Target, an Imm10 family immunity protein from Streptomyces: MADRSMPYWTIRHVEIREAVPGQTFTVFLLENDGEDARYFDLQRMLAEPGPQEIDLELDSYCIVSESEGVDYGGLAEVTMLPGRLALHFRPEAVEELELPSEEISLGIDPGIDVHELWAGMQRVLTYGNHLKVPAMRFIRPSEGEAAL

Starting design, an 84-residue minibinder: QEIDFIRLAPPVPPEPRDSDGKKRKRIIKIKKEHADLIKEELKKQYGVDLDDDDEFEYYDPEENARLIFRFRDGRVRITIEFEN

Here is the predicted structure of the unmutated complex.
Amino acid sequence: MADRSMPYWTIRHVEIREAVPGQTFTVFLLENDGEDARYFDLQRMLAEPGPQEIDLELDSYCIVSESEGVDYGGLAEVTMLPGRLALHFRPEAVEELELPSEEISLGIDPGIDVHELWAGMQRVLTYGNHLKVPAMRFIRPSEGEAAL
Amino acid sequence: QEIDFIRLAPPVPPEPRDSDGKKRKRIIKIKKEHADLIKEELKKQYGVDLDDDDEFEYYDPEENARLIFRFRDGRVRITIEFEN
Repeated sequence: MADRSMPYWTIRHVEIREAVPGQTFTVFLLENDGEDARYFDLQRMLAEPGPQEIDLELDSYCIVSESEGVDYGGLAEVTMLPGRLALHFRPEAVEELELPSEEISLGIDPGIDVHELWAGMQRVLTYGNHLKVPAMRFIRPSEGEAAL
Repeated sequence: QEIDFIRLAPPVPPEPRDSDGKKRKRIIKIKKEHADLIKEELKKQYGVDLDDDDEFEYYDPEENARLIFRFRDGRVRITIEFEN
């Protein structure tokens, strides 16, 4: 009965690192390691937002996609599910990132360490303007399939 | 008060696996509500009067970077291209 729709794409490679040492931290989600891979690059500064970031409303985590679209603070909700990462984007982010929907479900390759991924995502997505921090939920397999 | 454009928060696109000859760049999108602040700051710093569909660029020799300001539909996209 619980029919799983096809994911938008499947995360097969993850990079969690300081993209610019001492300055920026990223969680980089890739469909594969190919040149044409789809991706989401989730970024934050290591330092608190400065006055110019606040004044220009750049005081949130940043999302970059393969479309070269850029959005700040555009996630409303993030849910880690068994084998899936469910992303609910705010309407502005859908336009900026050229997404097909406000609801994006990504598959997760079984080789990915989901706890490491989740920790990195929490670190990025809670940065800056708390009005833009998404609701974040982690649903564990042993707890998530009880009675619906 | 004064905007330091080269220091704005970075989204840095991931480099292609093999990015021979491609410049690193930063792309910043500024909301429509703040586009006038960008225009005013560029006028203050560089003496330019920009309309809603204009483009302006300059080179920052200290950062070895070219900054490109493109205004469209009341928004501004700032592209910073680092030379290497």

The target site comprised a helical turn and loop (Gln52 to Leu58), a strand surface including Gln43, Met45 and Val70, and the acidic helical pair Glu95 and Glu96. The binder met it mainly through a proline-rich N-terminal loop, its first strand and its first helix. All structures and outcomes here were computed, not measured. Each trial applied substitutions to the incumbent, the best binder so far, and they were discarded unless stated otherwise.

In trial 1, the binder was altered by Asp4Ile + Ile28Gln, and its predicted grip was greatly loosened. Previously, the backbone of loop residue Asp4 had hydrogen-bonded to target Gln52, and strand residue Ile28 had rested against target Leu58. Polar glutamine may have suited that leucine poorly, but the variant could not be placed reliably.

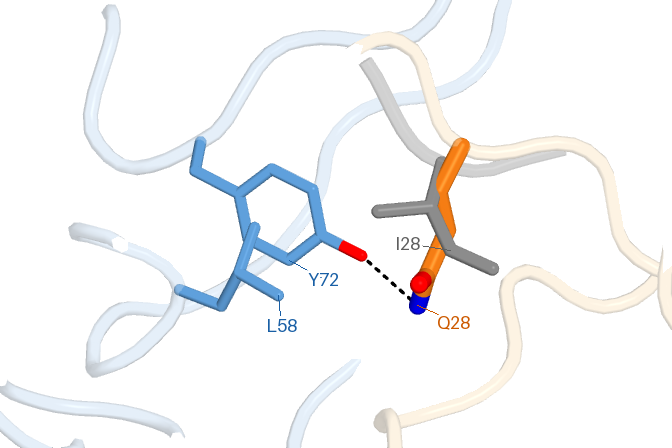
Ile28Gln, with the old side chain gray, the new one orange, and target Leu58 and Tyr72 blue. Only one of the repeated predictions is pictured each time, with dashes for its possible hydrogen bonds; the text goes by what most predictions agree on, which may be fewer bonds.

Leu8Ile + Ile30Pro, compared with the incumbent, was predicted to reduce affinity. Both positions lost hydrophobic contact with target Leu56, position 30 also left target Leu58, and binder His34 lost its hydrogen bond to target Glu57. Proline, lacking a backbone NH, may have disturbed the first strand.

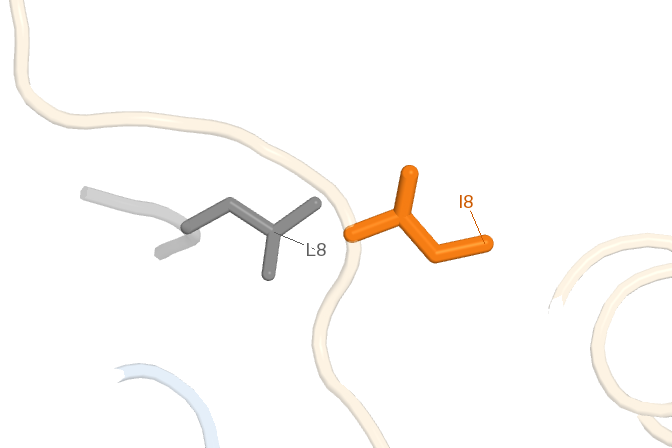
Leu8Ile, with the old binder overlaid on the new pose.

The Leu8Phe + Ile28Met + Lys31Gly variant looked like a far worse binder in the prediction. No dependable binding geometry emerged. The original side chains had supplied nonpolar contacts with target Leu56 and Leu58 and a salt bridge to target Glu57, which glycine could not replace.

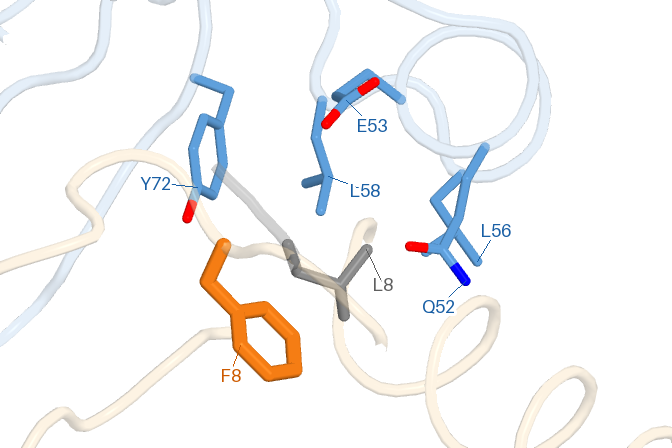
Leu8Phe near target Gln52, Leu56 and Leu58.

Introduced into the binder, Arg7Lys + Pro14Arg + His34Lys improved the predicted affinity and was carried forward. Helix residue Lys34 turned histidine's hydrogen bond with target Glu57 into a salt bridge and bonded to the backbone of target Asp55, a plausible source of the gain. Lys7 stayed peripheral, while Arg14 exchanged proline's packing against target Phe28 and Tyr39 for a place near like-charged target Arg17. The binder also shifted, and no substitution could be credited alone.

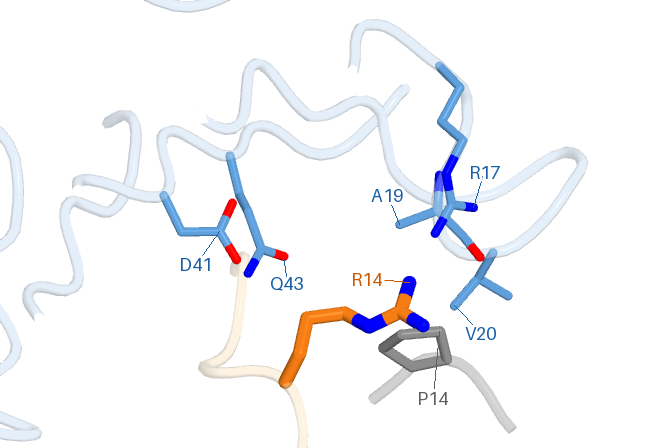
Pro14Arg near target Arg17, Val20 and Asp41, with the old binder overlaid on the new pose.

As a result of Lys29Tyr + Ile30Gly + Arg75Glu, predicted affinity fell. On the binder's fourth strand, Arg75 had formed salt bridges with target Glu95 and Glu96, which probably repelled the incoming glutamate. Tyr29 lost lysine's contact with target Val70, and Gly30 may have made the first strand too flexible.

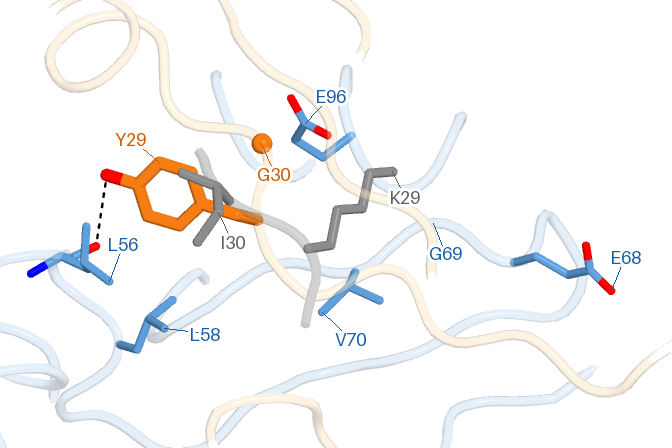
Lys29Tyr + Ile30Gly near target Leu56, Leu58, Val70 and Glu96.

With Val12Asp + Arg14Glu + Lys29Pro + Lys39Arg, affinity was expected to stay about the same, and the incumbent was retained. Position 12 lost its backbone hydrogen bond to target Gln43, but Glu14 removed the like-charge pairing with target Arg17, and Pro29 lay against target Val70 and Tyr72. These effects may have cancelled. Position 39 remained outside the interface.

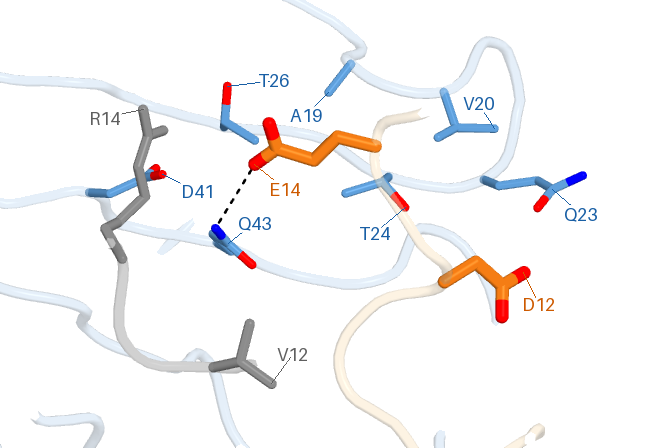
Val12Asp + Arg14Glu near target Val20, Asp41 and Gln43, with the old binder overlaid on the new pose.

The binder was next altered by Val12Met + Lys34Trp, which loosened its modelled grip. Met12 lost the backbone bond to target Gln43. Trp34 still touched target Leu56 and hydrogen-bonded to target Glu57 but, being neutral, could not keep the salt bridge. The bond to target Asp55 also disappeared.

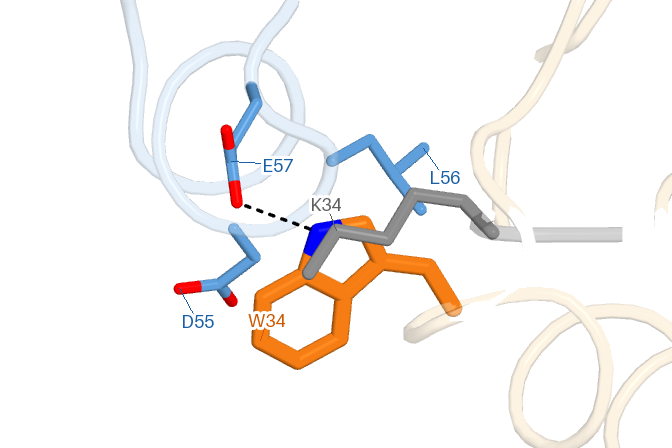
Lys34Trp beside target Asp55, Leu56 and Glu57.

Pro13Lys + Arg14Pro + Lys29Tyr was predicted to reduce affinity relative to the incumbent. Binder Pro13 had nestled against target Val64 and Val70, whereas lysine only grazed target Gln43. Pro14 made no lasting contact and Tyr29 stayed on target Val70, so the lost nonpolar packing at position 13 was one possible cause.

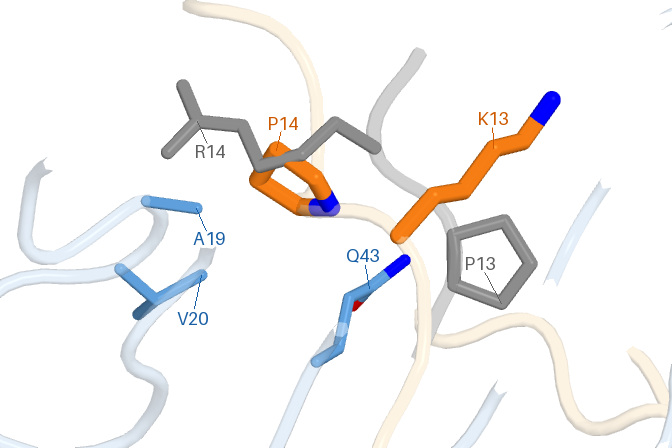
Pro13Lys + Arg14Pro near target Ala19, Val20 and Gln43, with the old binder overlaid on the new pose.

The Val12Leu + Lys31Gln + Arg75Leu variant was modelled as a far worse binder. Neutral residues at positions 31 and 75 removed the salt bridges to target Glu57, Glu95 and Glu96, and Leu12 lost the backbone bond to target Gln43. Releasing several separate anchors together probably explained the size of the drop.

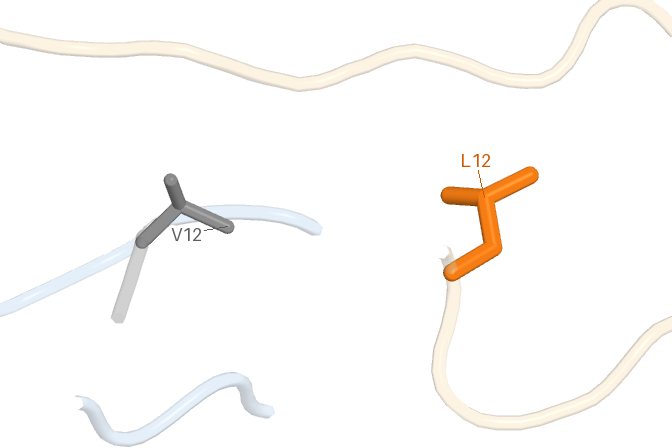
Val12Leu, with the old binder overlaid on the new pose.

Introducing Ser19Lys + Lys29Gln improved the computed affinity, and this variant became the incumbent. Loop position 19 had no stable target contact before or after, while position 29 moved from target Val70 to target Glu96. The binder resettled, bringing its Ile3, Pro10 and Pro11 against target Leu56, Met45 and Val64, respectively, while Pro10 gave up other partners. The contacts did not clearly explain the gain.

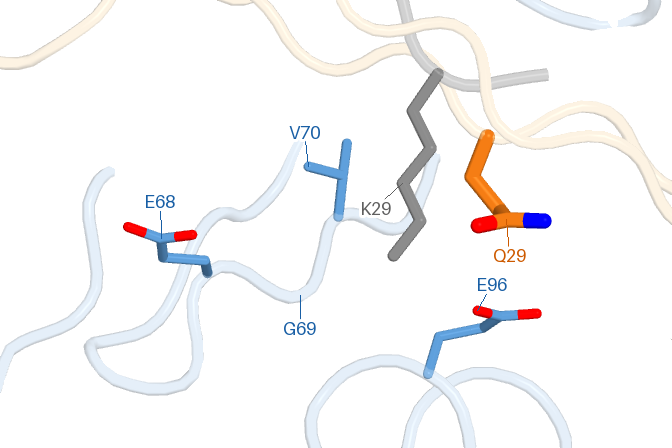
Lys29Gln near target Glu68, Val70 and Glu96.

As a result of Glu2Asn + Ile27Met + Arg77Leu, predicted affinity declined. Leucine could not reproduce the hydrogen bond from Arg77, on the binder's fourth strand, to the backbone of target Glu68. Met27 lost isoleucine's hydrophobic contact with target Val70, and position 2 remained marginal.

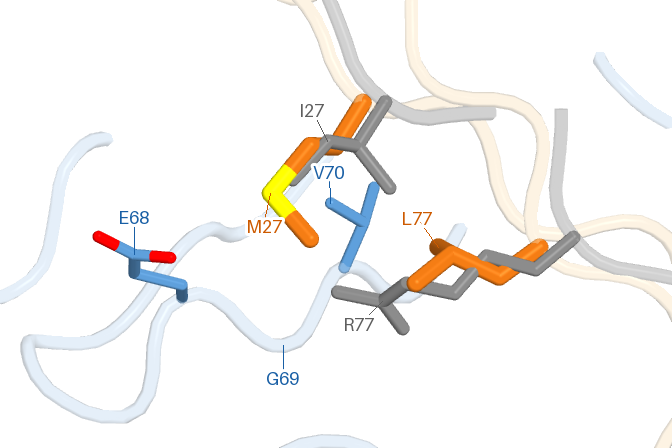
Ile27Met + Arg77Leu beside target Glu68, Gly69 and Val70.

With Ile6Ala + Pro10Gly + Val12Leu, affinity was expected to decrease. Gly10 lost proline's packing against target Thr24, Gln43, Met45 and Cys62 and its backbone bond to target Tyr72. Leu12 kept valine's contacts and added target Ala19. Position 6 stayed clear of the target, but binder Ile3 left target Leu56.

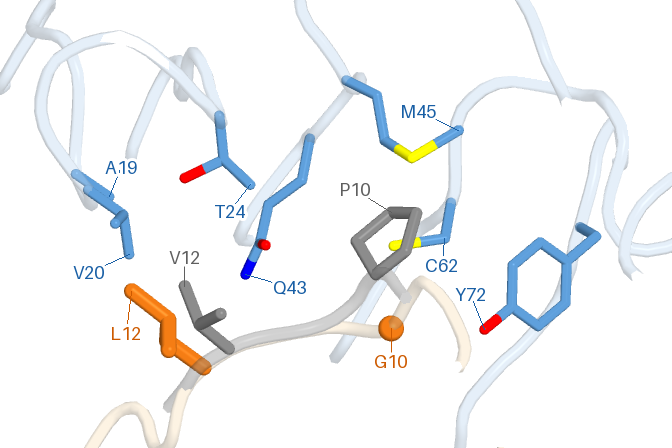
Pro10Gly + Val12Leu near target Val20, Gln43, Met45 and Tyr72.

Altering the binder by Ala9Gln + Val12Leu loosened its predicted grip. Gln9 merely retained alanine's contact with target Met45, which binder Pro10 lost. Leu12 drew back from target Val20 and lost the backbone bond to target Gln43, suggesting that the longer side chain fitted this loop less well than valine.

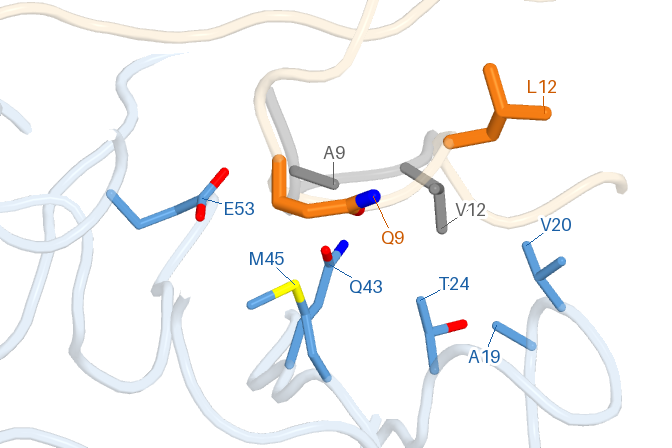
Ala9Gln + Val12Leu near target Val20, Gln43, Met45 and Glu53.

Leu37Ile + Ile38Trp, compared with the incumbent, was predicted to reduce affinity. Both original helix residues had leaned on target Leu56. Ile37 no longer held that contact and bulky Trp38 only brushed the leucine, suggesting that shape mattered here as well as hydrophobicity.

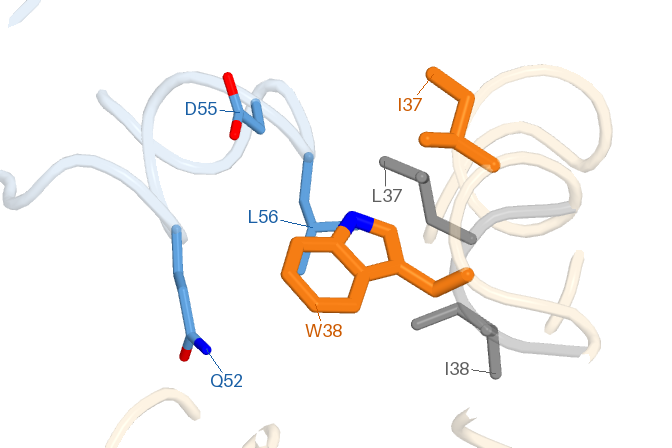
Leu37Ile + Ile38Trp near target Gln52, Asp55 and Leu56, with the old binder overlaid on the new pose.

The Gln1Lys + Ile3Asn + Glu15Gln + Arg77His variant looked like a worse binder in the prediction. Polar Asn3 lost the contact with target Leu56, and the shorter His77 did not bond to the backbone of target Glu68. Binder positions 1 and 15 had little or no contact to lose.

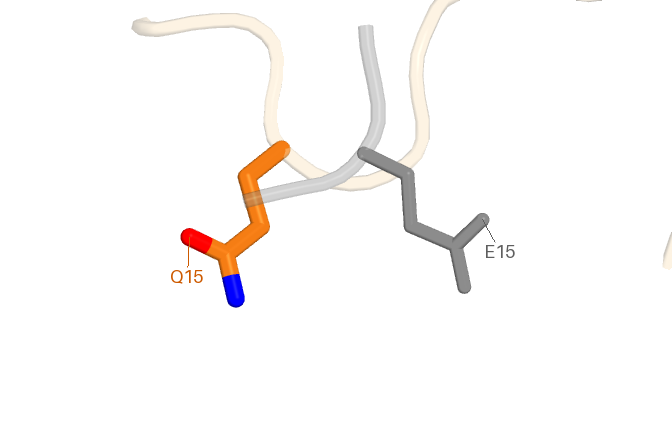
Glu15Gln on the binder.

Introduced together, Gln1Met + Ala9Leu + Leu37Phe compromised the predicted affinity. Met1 gained packing against target Pro51 and Gln52, Leu9 added a backbone bond to target Glu53, and Phe37 stayed on target Leu56. Although binder Pro10 left target Met45, the contacts offered no clear explanation.

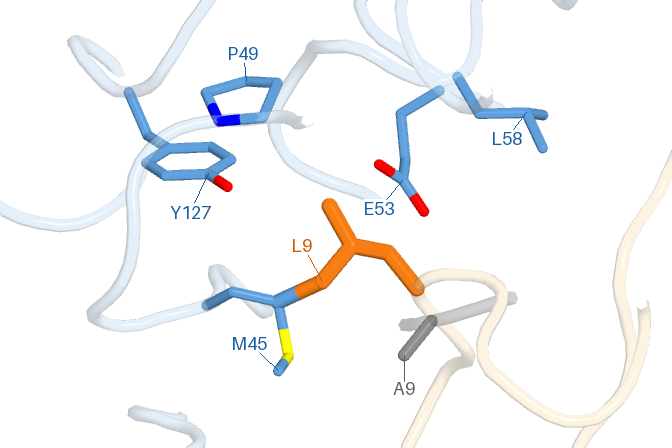
Ala9Leu near target Met45, Pro49 and Glu53.

As a result of Asp4Gln + Arg14Leu + Arg77Asn, much predicted affinity was lost. In this incumbent, Arg14 had formed a salt bridge with target Glu15 and lain against target Phe28 and Leu30, and leucine did neither. Asn77 lost the bond to target Glu68, and in the shifted binder Lys34 lost its salt bridge to target Glu57. Gln4 kept the backbone bond to target Gln52.

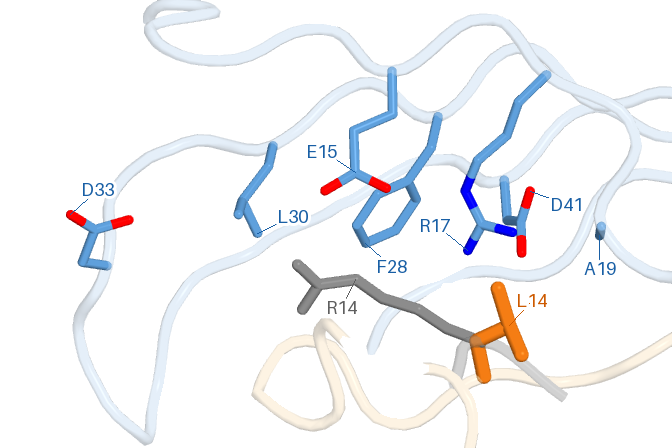
Arg14Leu near target Glu15, Arg17, Phe28 and Leu30.

With Ala9Gln + Pro10Gly + Pro13Lys + Glu15Asn, affinity was expected to increase, and the substitutions were kept. Gln9 stayed on target Met45 and added hydrogen bonds to target Glu53 and the backbone of target Glu48. Gly10 gave up proline's packing, Lys13 made only glancing contacts, and Asn15 made no stable ones. Ala9Gln and Pro10Gly had each appeared in a losing variant alongside Val12Leu. Glycine may have freed the loop to position the glutamine, or retaining Val12 may have mattered, but neither effect was isolated.

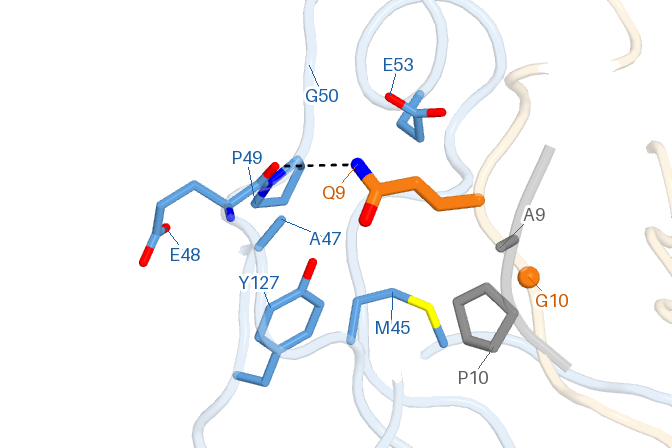
Ala9Gln + Pro10Gly near target Met45, Glu48 and Glu53.

That variant was the best overall, with a confidently modelled interface and far better predicted binding than the start: QEIDFIKLQGPVKRNPRDKDGKKRKRIIQIKKEKADLIKEELKKQYGVDLDDDDEFEYYDPEENARLIFRFRDGRVRITIEFEN

It carried Arg7Lys + Ala9Gln + Pro10Gly + Pro13Lys + Pro14Arg + Glu15Asn + Ser19Lys + Lys29Gln + His34Lys.

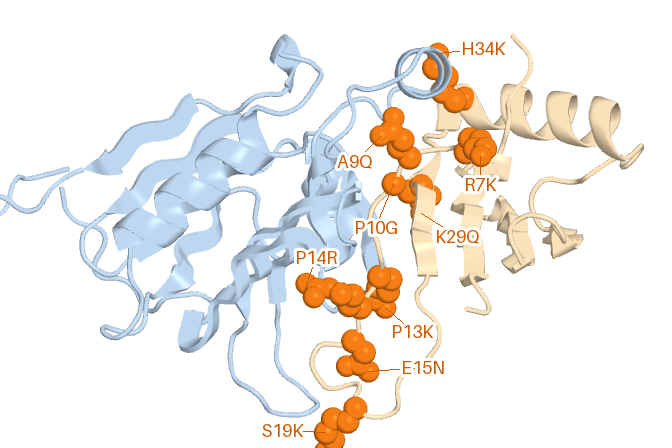
The final complex, with the target pale blue, the binder pale orange, and side chains that differ from the start as orange spheres.

The predictions favored a binder that combined aliphatic packing with positive charges facing the target's glutamates, although every trial changed several residues and individual roles remain inferences. Binder Ile3, Leu8 and Ile38 covered target Leu56, binder Ile28 and Ile30 covered target Leu58, and binder Pro11 and Ile27 met target Val70. Around these patches, the binder's Lys31 and Lys34 paired with target Glu57, its Arg75 with target Glu96 and its Arg14 with target Glu15, while its Arg77 bonded to the backbone of target Glu68. In the binder's loop, the favored arrangement was a hydrogen-bonding glutamine at position 9 beside glycine at 10, with a compact valine at 12 whose backbone bonded to target Gln43. The predictions disfavored variants that removed the positive charge at 31, 34, 75 or 77, put polar residues at 3 or 28, placed proline or glycine at 30, or introduced larger hydrophobic side chains at 8, 12, 37 or 38.